Changing a nanobody's contacts with RecX

The nanobody covers a largely helical surface on the regulatory protein RecX from Ignavibacteriota. One patch presents a methionine and an alanine ringed by charged side chains, and another presents a leucine and a tyrosine near an arginine. All structures and binding effects here come from computation, not measurement.

Target sequence: MQRITAIEPQKRKGRYNVFLDEEFAFGADKETIFHFGLRKNDELSDEKINEIRDYDEFNLGKKTAFSFLGYKPRTEKELIKKLKEKKISVKNIEKTLKVLKDLKYLDDGQYAKMYLEEKLSRKPAGKRLISMKLAEKGIKKEVIENVMASQYSEEKEKKKAKELLIKYLKKVRAKSDLDKKQKCYRFLLSRGFDYEIVKSVCSIESTD

Starting nanobody: EVQLVESGGGLVQAGGSLRLSCVASGITAPLVDVAWYRQPPGNERDWVATIENDFIAPADSVKGRFTVSRDNAKNTLYLQMNSLEPEDTATYYCWDRTRYIWGQGTLVTVSS

Predicted complex (target, then binder):
């Protein structure tokens, strides 16, 4: 049993230093202090101290997550990385993720949809490249494929490939018609278009 | 659990050659839809070459110098890199386009 000898505000508003037996023991936010009714001279078991720390850590996890997501859209992988940097336990990370998913503030499907829309408006690319970049962000294959099926039809992909090819043709240098066709193939492949899209679009490019 | 493992990277002088391998660890179906990428220091990953079943295409920057092949008996993809230049210095990755898996990468350093 250790006794609370002081509860002192930190310089940062809303956080307090809790002292046990005249030594610093842990920090806690105002919500944690209120929830447990912590006061000077309260006696705390080791079990109770751990319970208070765990609750405060969960509150820190939630505050960190809301702040992180309020700045811009984030993936689940990015949030987990941020919470790990704040040294939040695996248990409290899982609890935090559940809260945010229940509130619809964390949604990798919605992230993927917004990412696709931005890419197609600013720097169009094929389904393969965009899918690869979404996978790098930690979005599961199933989620990526659902977004692509609903938002990036084969017809739309062909249109984007044609638009890019037209621009490329204005500046491509080639030794022959065969060389030109091969360069067009490799260009569209580098932009992440599927082989069948590339084959279809490059067959048409030879006619003005 | 399937993991892609690249190997064969190292330090080589300009004009030299290296052969990189990409193999799925564990028991897996053949690697039929894979791309090679490279990440130069401080830059994004750049496409190097694609293999899709029997279709193979290198990027323009490595055409004629890099060759992609597959050994079905070993379930292994190779990237043969010839006439290496300092700008080829990068970490090289294989990307499984069916399973959405990156390998861990193998570092290639080309000194002048």

Below, residues numbered 128 or higher belong to the target, and the others to the binder. At the start, binder Y37, W95 and W102 gather around target M132, while W47 rests on R186, L189 and S190. Binder D33, E44, R45 and D60 form salt bridges with target R128, K133, E136 and R186, respectively. Each variant is made from the best design so far and compared with it.

The first variant is E52R/P58L/Y100D. In CDR2, E52 lies against target Y195 near the like-charged D194, and P58 grazes R186. In CDR3, Y100 covers S131, K141 and I144. Predicted affinity decreases. The variant has no reliable pose, but a small, charged aspartate is plausibly a poor substitute for the ring at 100.

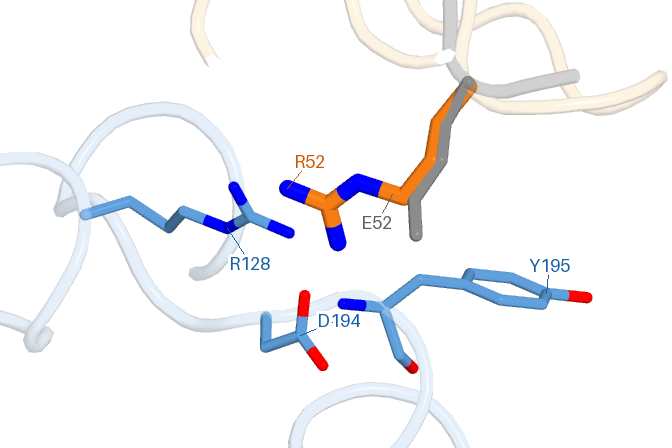
E52R laid onto the earlier pose, with the old side chain gray, the new one orange, and target R128, D194 and Y195 blue. Only one of the repeated predictions is pictured each time, with dashes for its possible hydrogen bonds; the text counts only contacts that most of the models share.

E52L/R97L/T98I replaces the same glutamate, an arginine pressed against target R128, and a threonine with a backbone hydrogen bond to K141. The combination is predicted to impair binding. Its contacts are uncertain, though these greasy replacements may fit badly among so many charges.

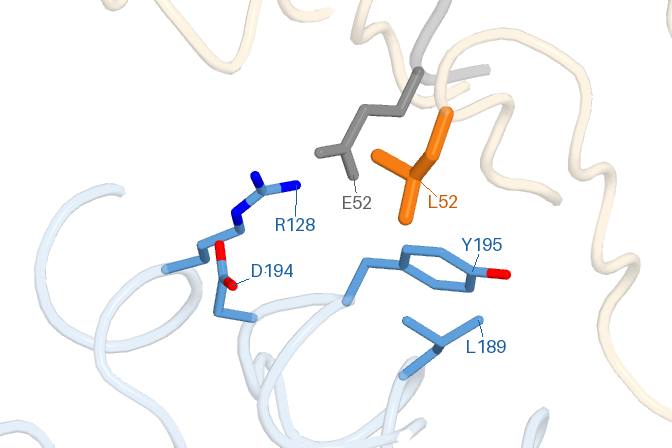
E52L with target R128, L189, D194 and Y195.

D33S/Y100F alters the aspartate paired with target R128 and the tyrosine over S131, K141 and I144. The predicted effect is negative. No dependable pose emerges, but serine cannot form the salt bridge, which is one possible cause.

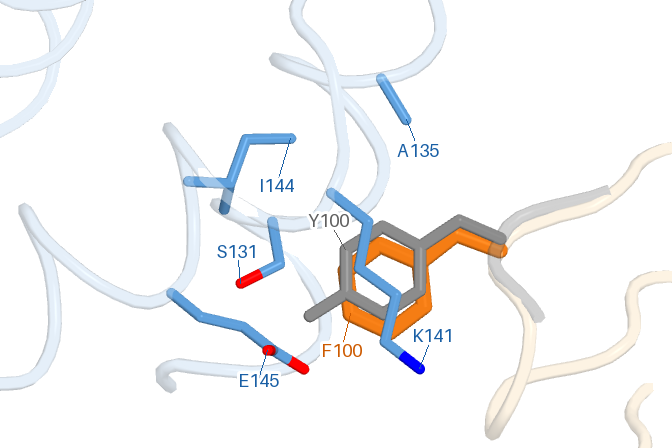
Y100F laid onto the earlier pose, near target S131, K141 and I144.

In T28N/R97H, the old threonine has no lasting target contact, while the arginine puts its positive charge beside R128. Predicted affinity stays about the same, so the starting design is retained. H97 still leans on R128, and W102 gains a hydrogen bond to the M132 backbone. Any relief of charge repulsion brings no evident net gain here.

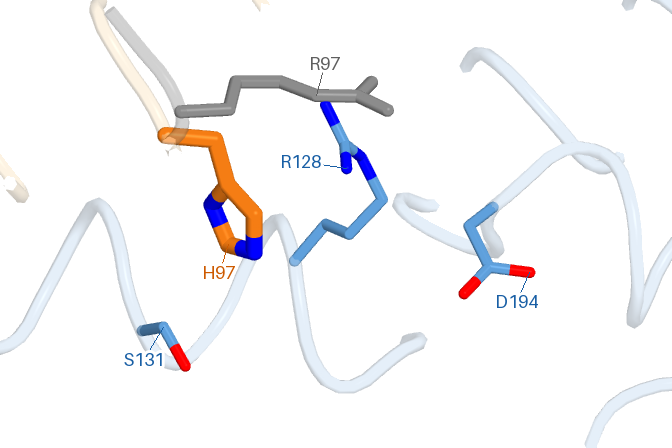
R97H with target R128, S131 and D194.

A57M/P58Y changes neighbouring CDR2 residues that only brush target L189 and R186, respectively. The pair is predicted to boost binding and is carried forward. M57 now lies against both R186 and L189, while Y58 remains marginal. W102 gains contact with A135 and a hydrogen bond to the M132 backbone. E52 is no longer close to D194, although D33 loses its salt bridge and F55 leaves L189. The longer methionine probably fills space that alanine left open, but its effect is not separated from that of Y58.

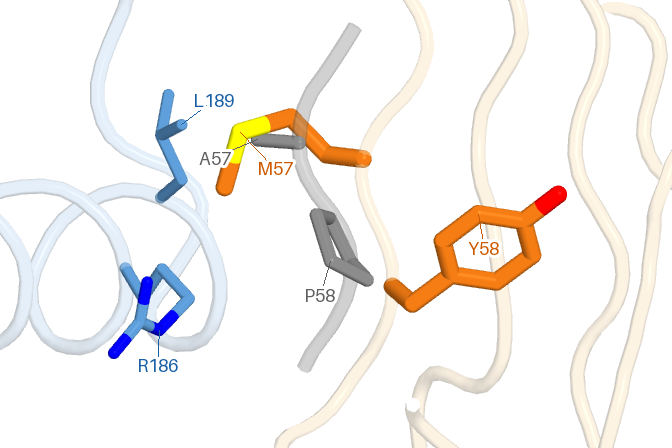
A57M/P58Y with target R186 and L189.

M57E/R97Q/Y100S exchanges that methionine, the arginine beside target R128, and the tyrosine, which now reaches E145 as well as S131, K141 and I144. Predicted affinity decreases sharply. The binder cannot be placed with confidence. Putting a charge by L189 while removing the ring at 100 could weaken packing on both patches.

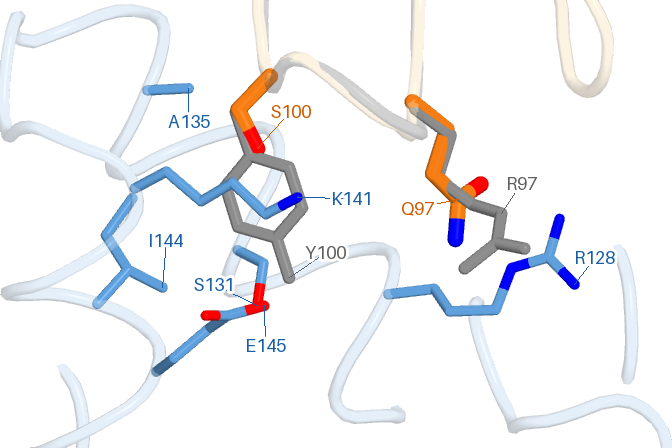
Y100S and R97Q laid onto the earlier pose, near target R128, S131, K141 and I144.

M57A/Y100R again replaces the side chain on target R186 and L189 and the ring by K141 and I144. It is predicted to be highly damaging. There is no trustworthy pose, but alanine presumably gives up the methionine's reach, and arginine may be repelled by K141.

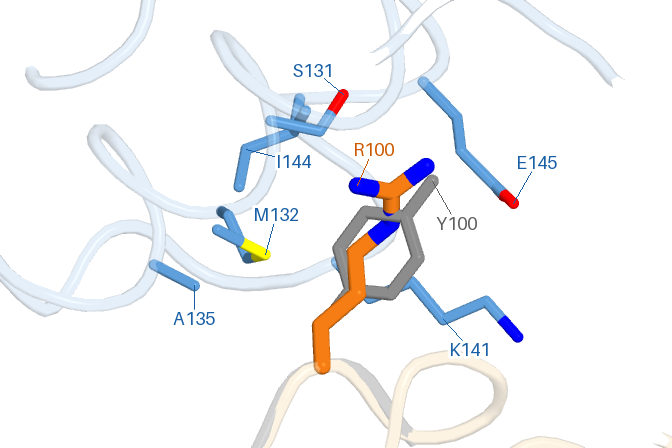
Y100R laid onto the earlier pose, near target S131, K141, I144 and E145.

N53K/R97H changes a CDR2 asparagine with no stable target contact and the arginine that crowds R128. Predicted affinity increases, and both changes are kept. H97 rests against R128 and hydrogen bonds to it, and R128 switches its salt bridge from E52 back to D33. A mostly neutral histidine seems a better neighbour for a target arginine. However, R97H brought no gain alongside T28N, so the benefit may depend on K53 or the earlier CDR2 changes.

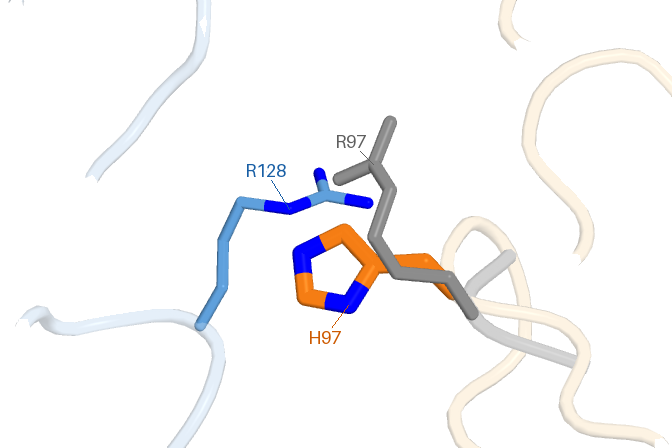
R97H with target R128.

V32L/M57I swaps a CDR1 valine that makes no regular contact and the methionine, now lying across target Y185, R186 and L189. The predicted effect is strongly negative. I57 touches the same residues and L32 stays out of the interface, so the contacts do not explain the result. Branched isoleucine might fit less well than flexible methionine, or leucine might disturb CDR1.

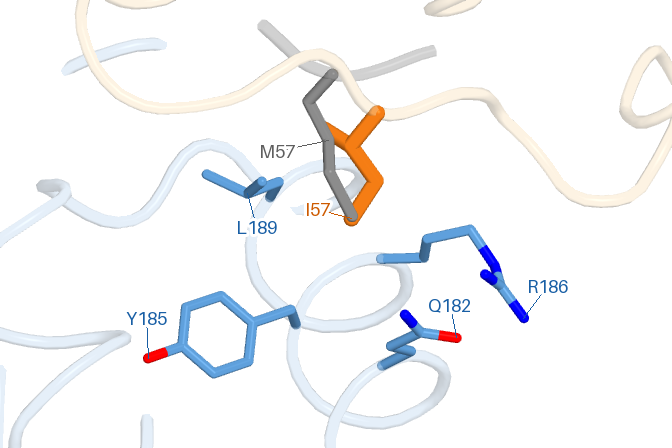
M57I with target Q182, Y185, R186 and L189.

With D54S/Y100F, the old aspartate has no consistent partner, and the tyrosine covers target S131, K141, I144 and E145. The pair is predicted to be tolerated, without a gain, and is not adopted. F100 keeps all those contacts, suggesting that the ring matters more than its hydroxyl. That also makes D33S the likelier culprit in D33S/Y100F, although the background differs.

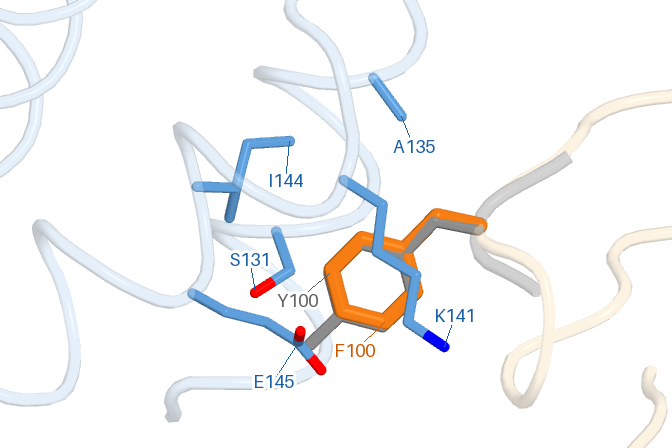
Y100F with target S131, A135, K141, I144 and E145.

A29P/E52Y/Y100F combines the same ring swap with changes to an alanine outside the regular interface and the glutamate on target Y195. Predicted affinity is essentially unchanged, and the best design so far stands. Y52 and F100 touch what their predecessors touched, which may be why little shifts.

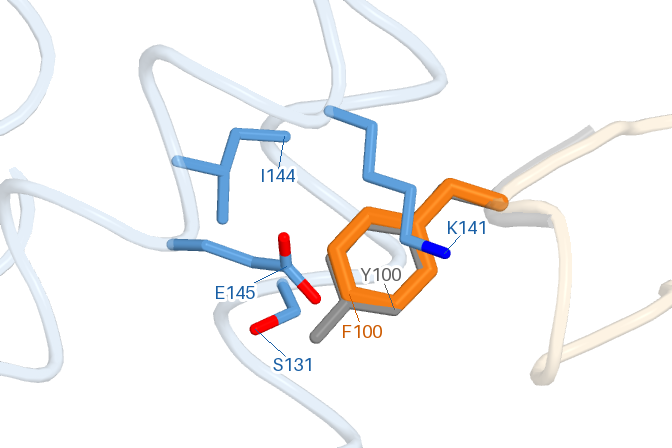
Y100F with target S131, K141, I144 and E145.

T50L/W95Q replaces a CDR2 threonine touching target Y195 and the CDR3 tryptophan over M132 and A135. This variant is predicted to diminish binding greatly. Its pose is unresolved. Glutamine lacks the broad nonpolar face that suits methionine and alanine, though a bulkier residue at 50 could also contribute.

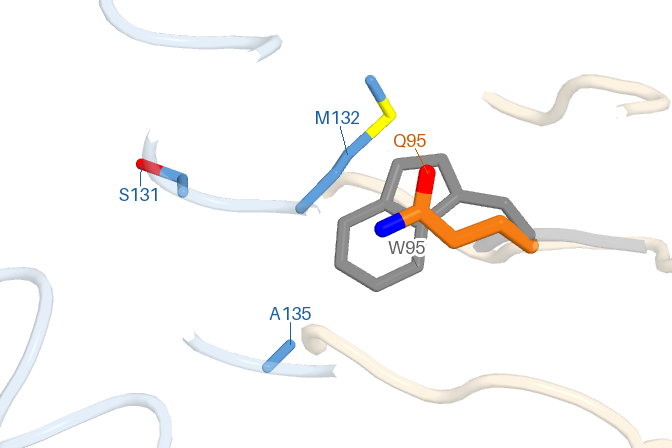
W95Q laid onto the earlier pose, near target S131, M132 and A135.

W95M/R99Q changes that tryptophan together with an arginine that just skims target K141. Predicted affinity decreases steeply, again without a reliable pose. Neither variant isolates position 95, but together they suggest that even a hydrophobic chain cannot stand in for the large, flat ring.

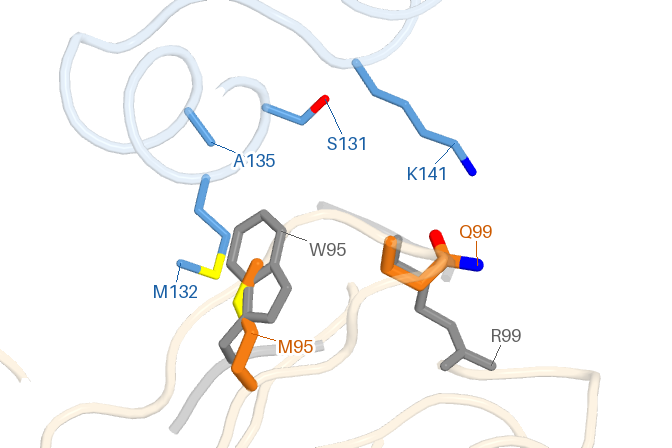
W95M/R99Q with target S131, M132, A135 and K141.

F55Y/H97F alters a phenylalanine currently on target L189 and the histidine hydrogen bonded to R128. It is predicted to impair binding. Y55 shifts to Y195, and F97 touches R128 and M132 without the hydrogen bond. E52 gains a salt bridge to R128 and a hydrogen bond to the Y195 backbone, while W47 loses L189 and Y100 loses E145. Uncovering L189 and losing the histidine's bond may outweigh the additions.

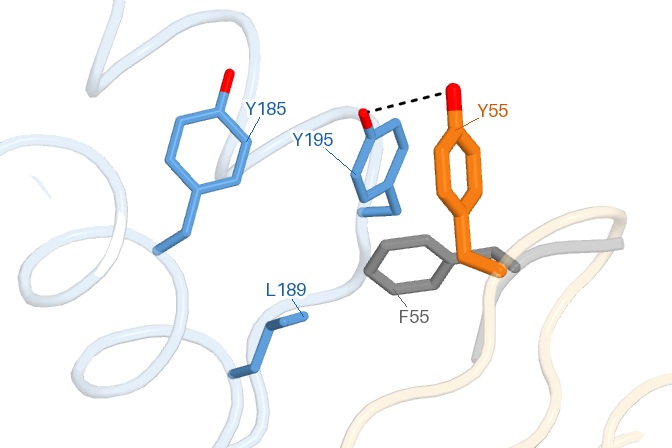
F55Y with target Y185, L189 and Y195.

E52Y/I56P/Y100F changes the glutamate on target Y195, a CDR2 isoleucine with no persistent contact, and the tyrosine by K141 and I144. The set is predicted to be advantageous and is kept. Y52 and F100 retain the old contacts and P56 makes no lasting one, but neighbouring M57 trades R186 for Y195. Since E52Y/Y100F gave no gain with A29P, proline at 56 may be helping by shaping the loop around M57, though it is never tried alone.

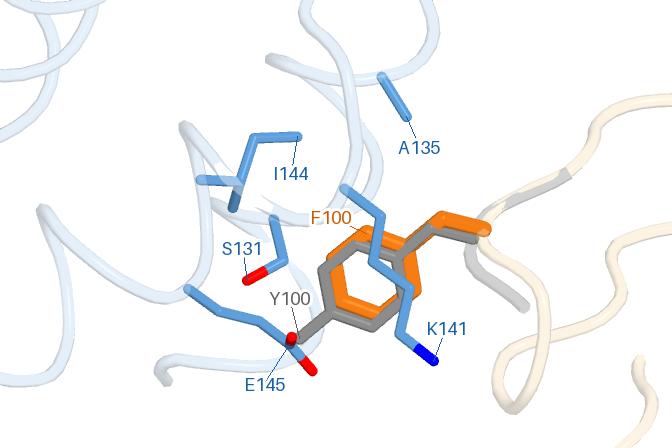
Y100F with target S131, A135, K141, I144 and E145.

The best design overall carries E52Y/N53K/I56P/A57M/P58Y/R97H/Y100F. Its predicted binding is far better than that of the starting nanobody, with moderate confidence in the modelled interface.

Final sequence: EVQLVESGGGLVQAGGSLRLSCVASGITAPLVDVAWYRQPPGNERDWVATIYKDFPMYADSVKGRFTVSRDNAKNTLYLQMNSLEPEDTATYYCWDHTRFIWGQGTLVTVSS

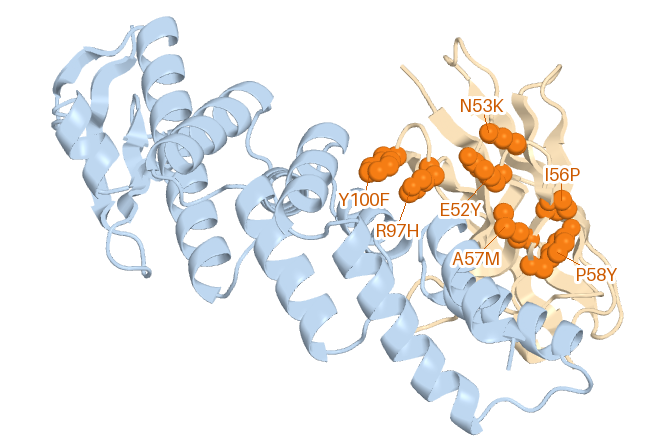
The final complex, with the target pale blue, the binder pale orange, and side chains that differ from the start as orange spheres.

The predictions favor a binder that surrounds target M132 with the aromatic side chains Y37, W95 and W102, and keeps tyrosine or phenylalanine at 100 against K141 and I144. On the other patch, they favor W47 and a long, flexible methionine at 57 over L189, with Y52 on Y195 and proline at 56 as a possible support. Target R128 appears best served by an acidic D33 and a mostly neutral, hydrogen-bonding H97. The framework salt bridges from E44, R45 and D60 are present in the final design, although no variant tests them.

The changes to avoid, all judged in combinations, are replacing W95, putting a small polar or charged residue at 100, removing the charge at 33, and placing a purely hydrophobic residue at 97. Every variant that replaces M57 is also predicted to bind much more weakly, even the one with the similar-sized isoleucine.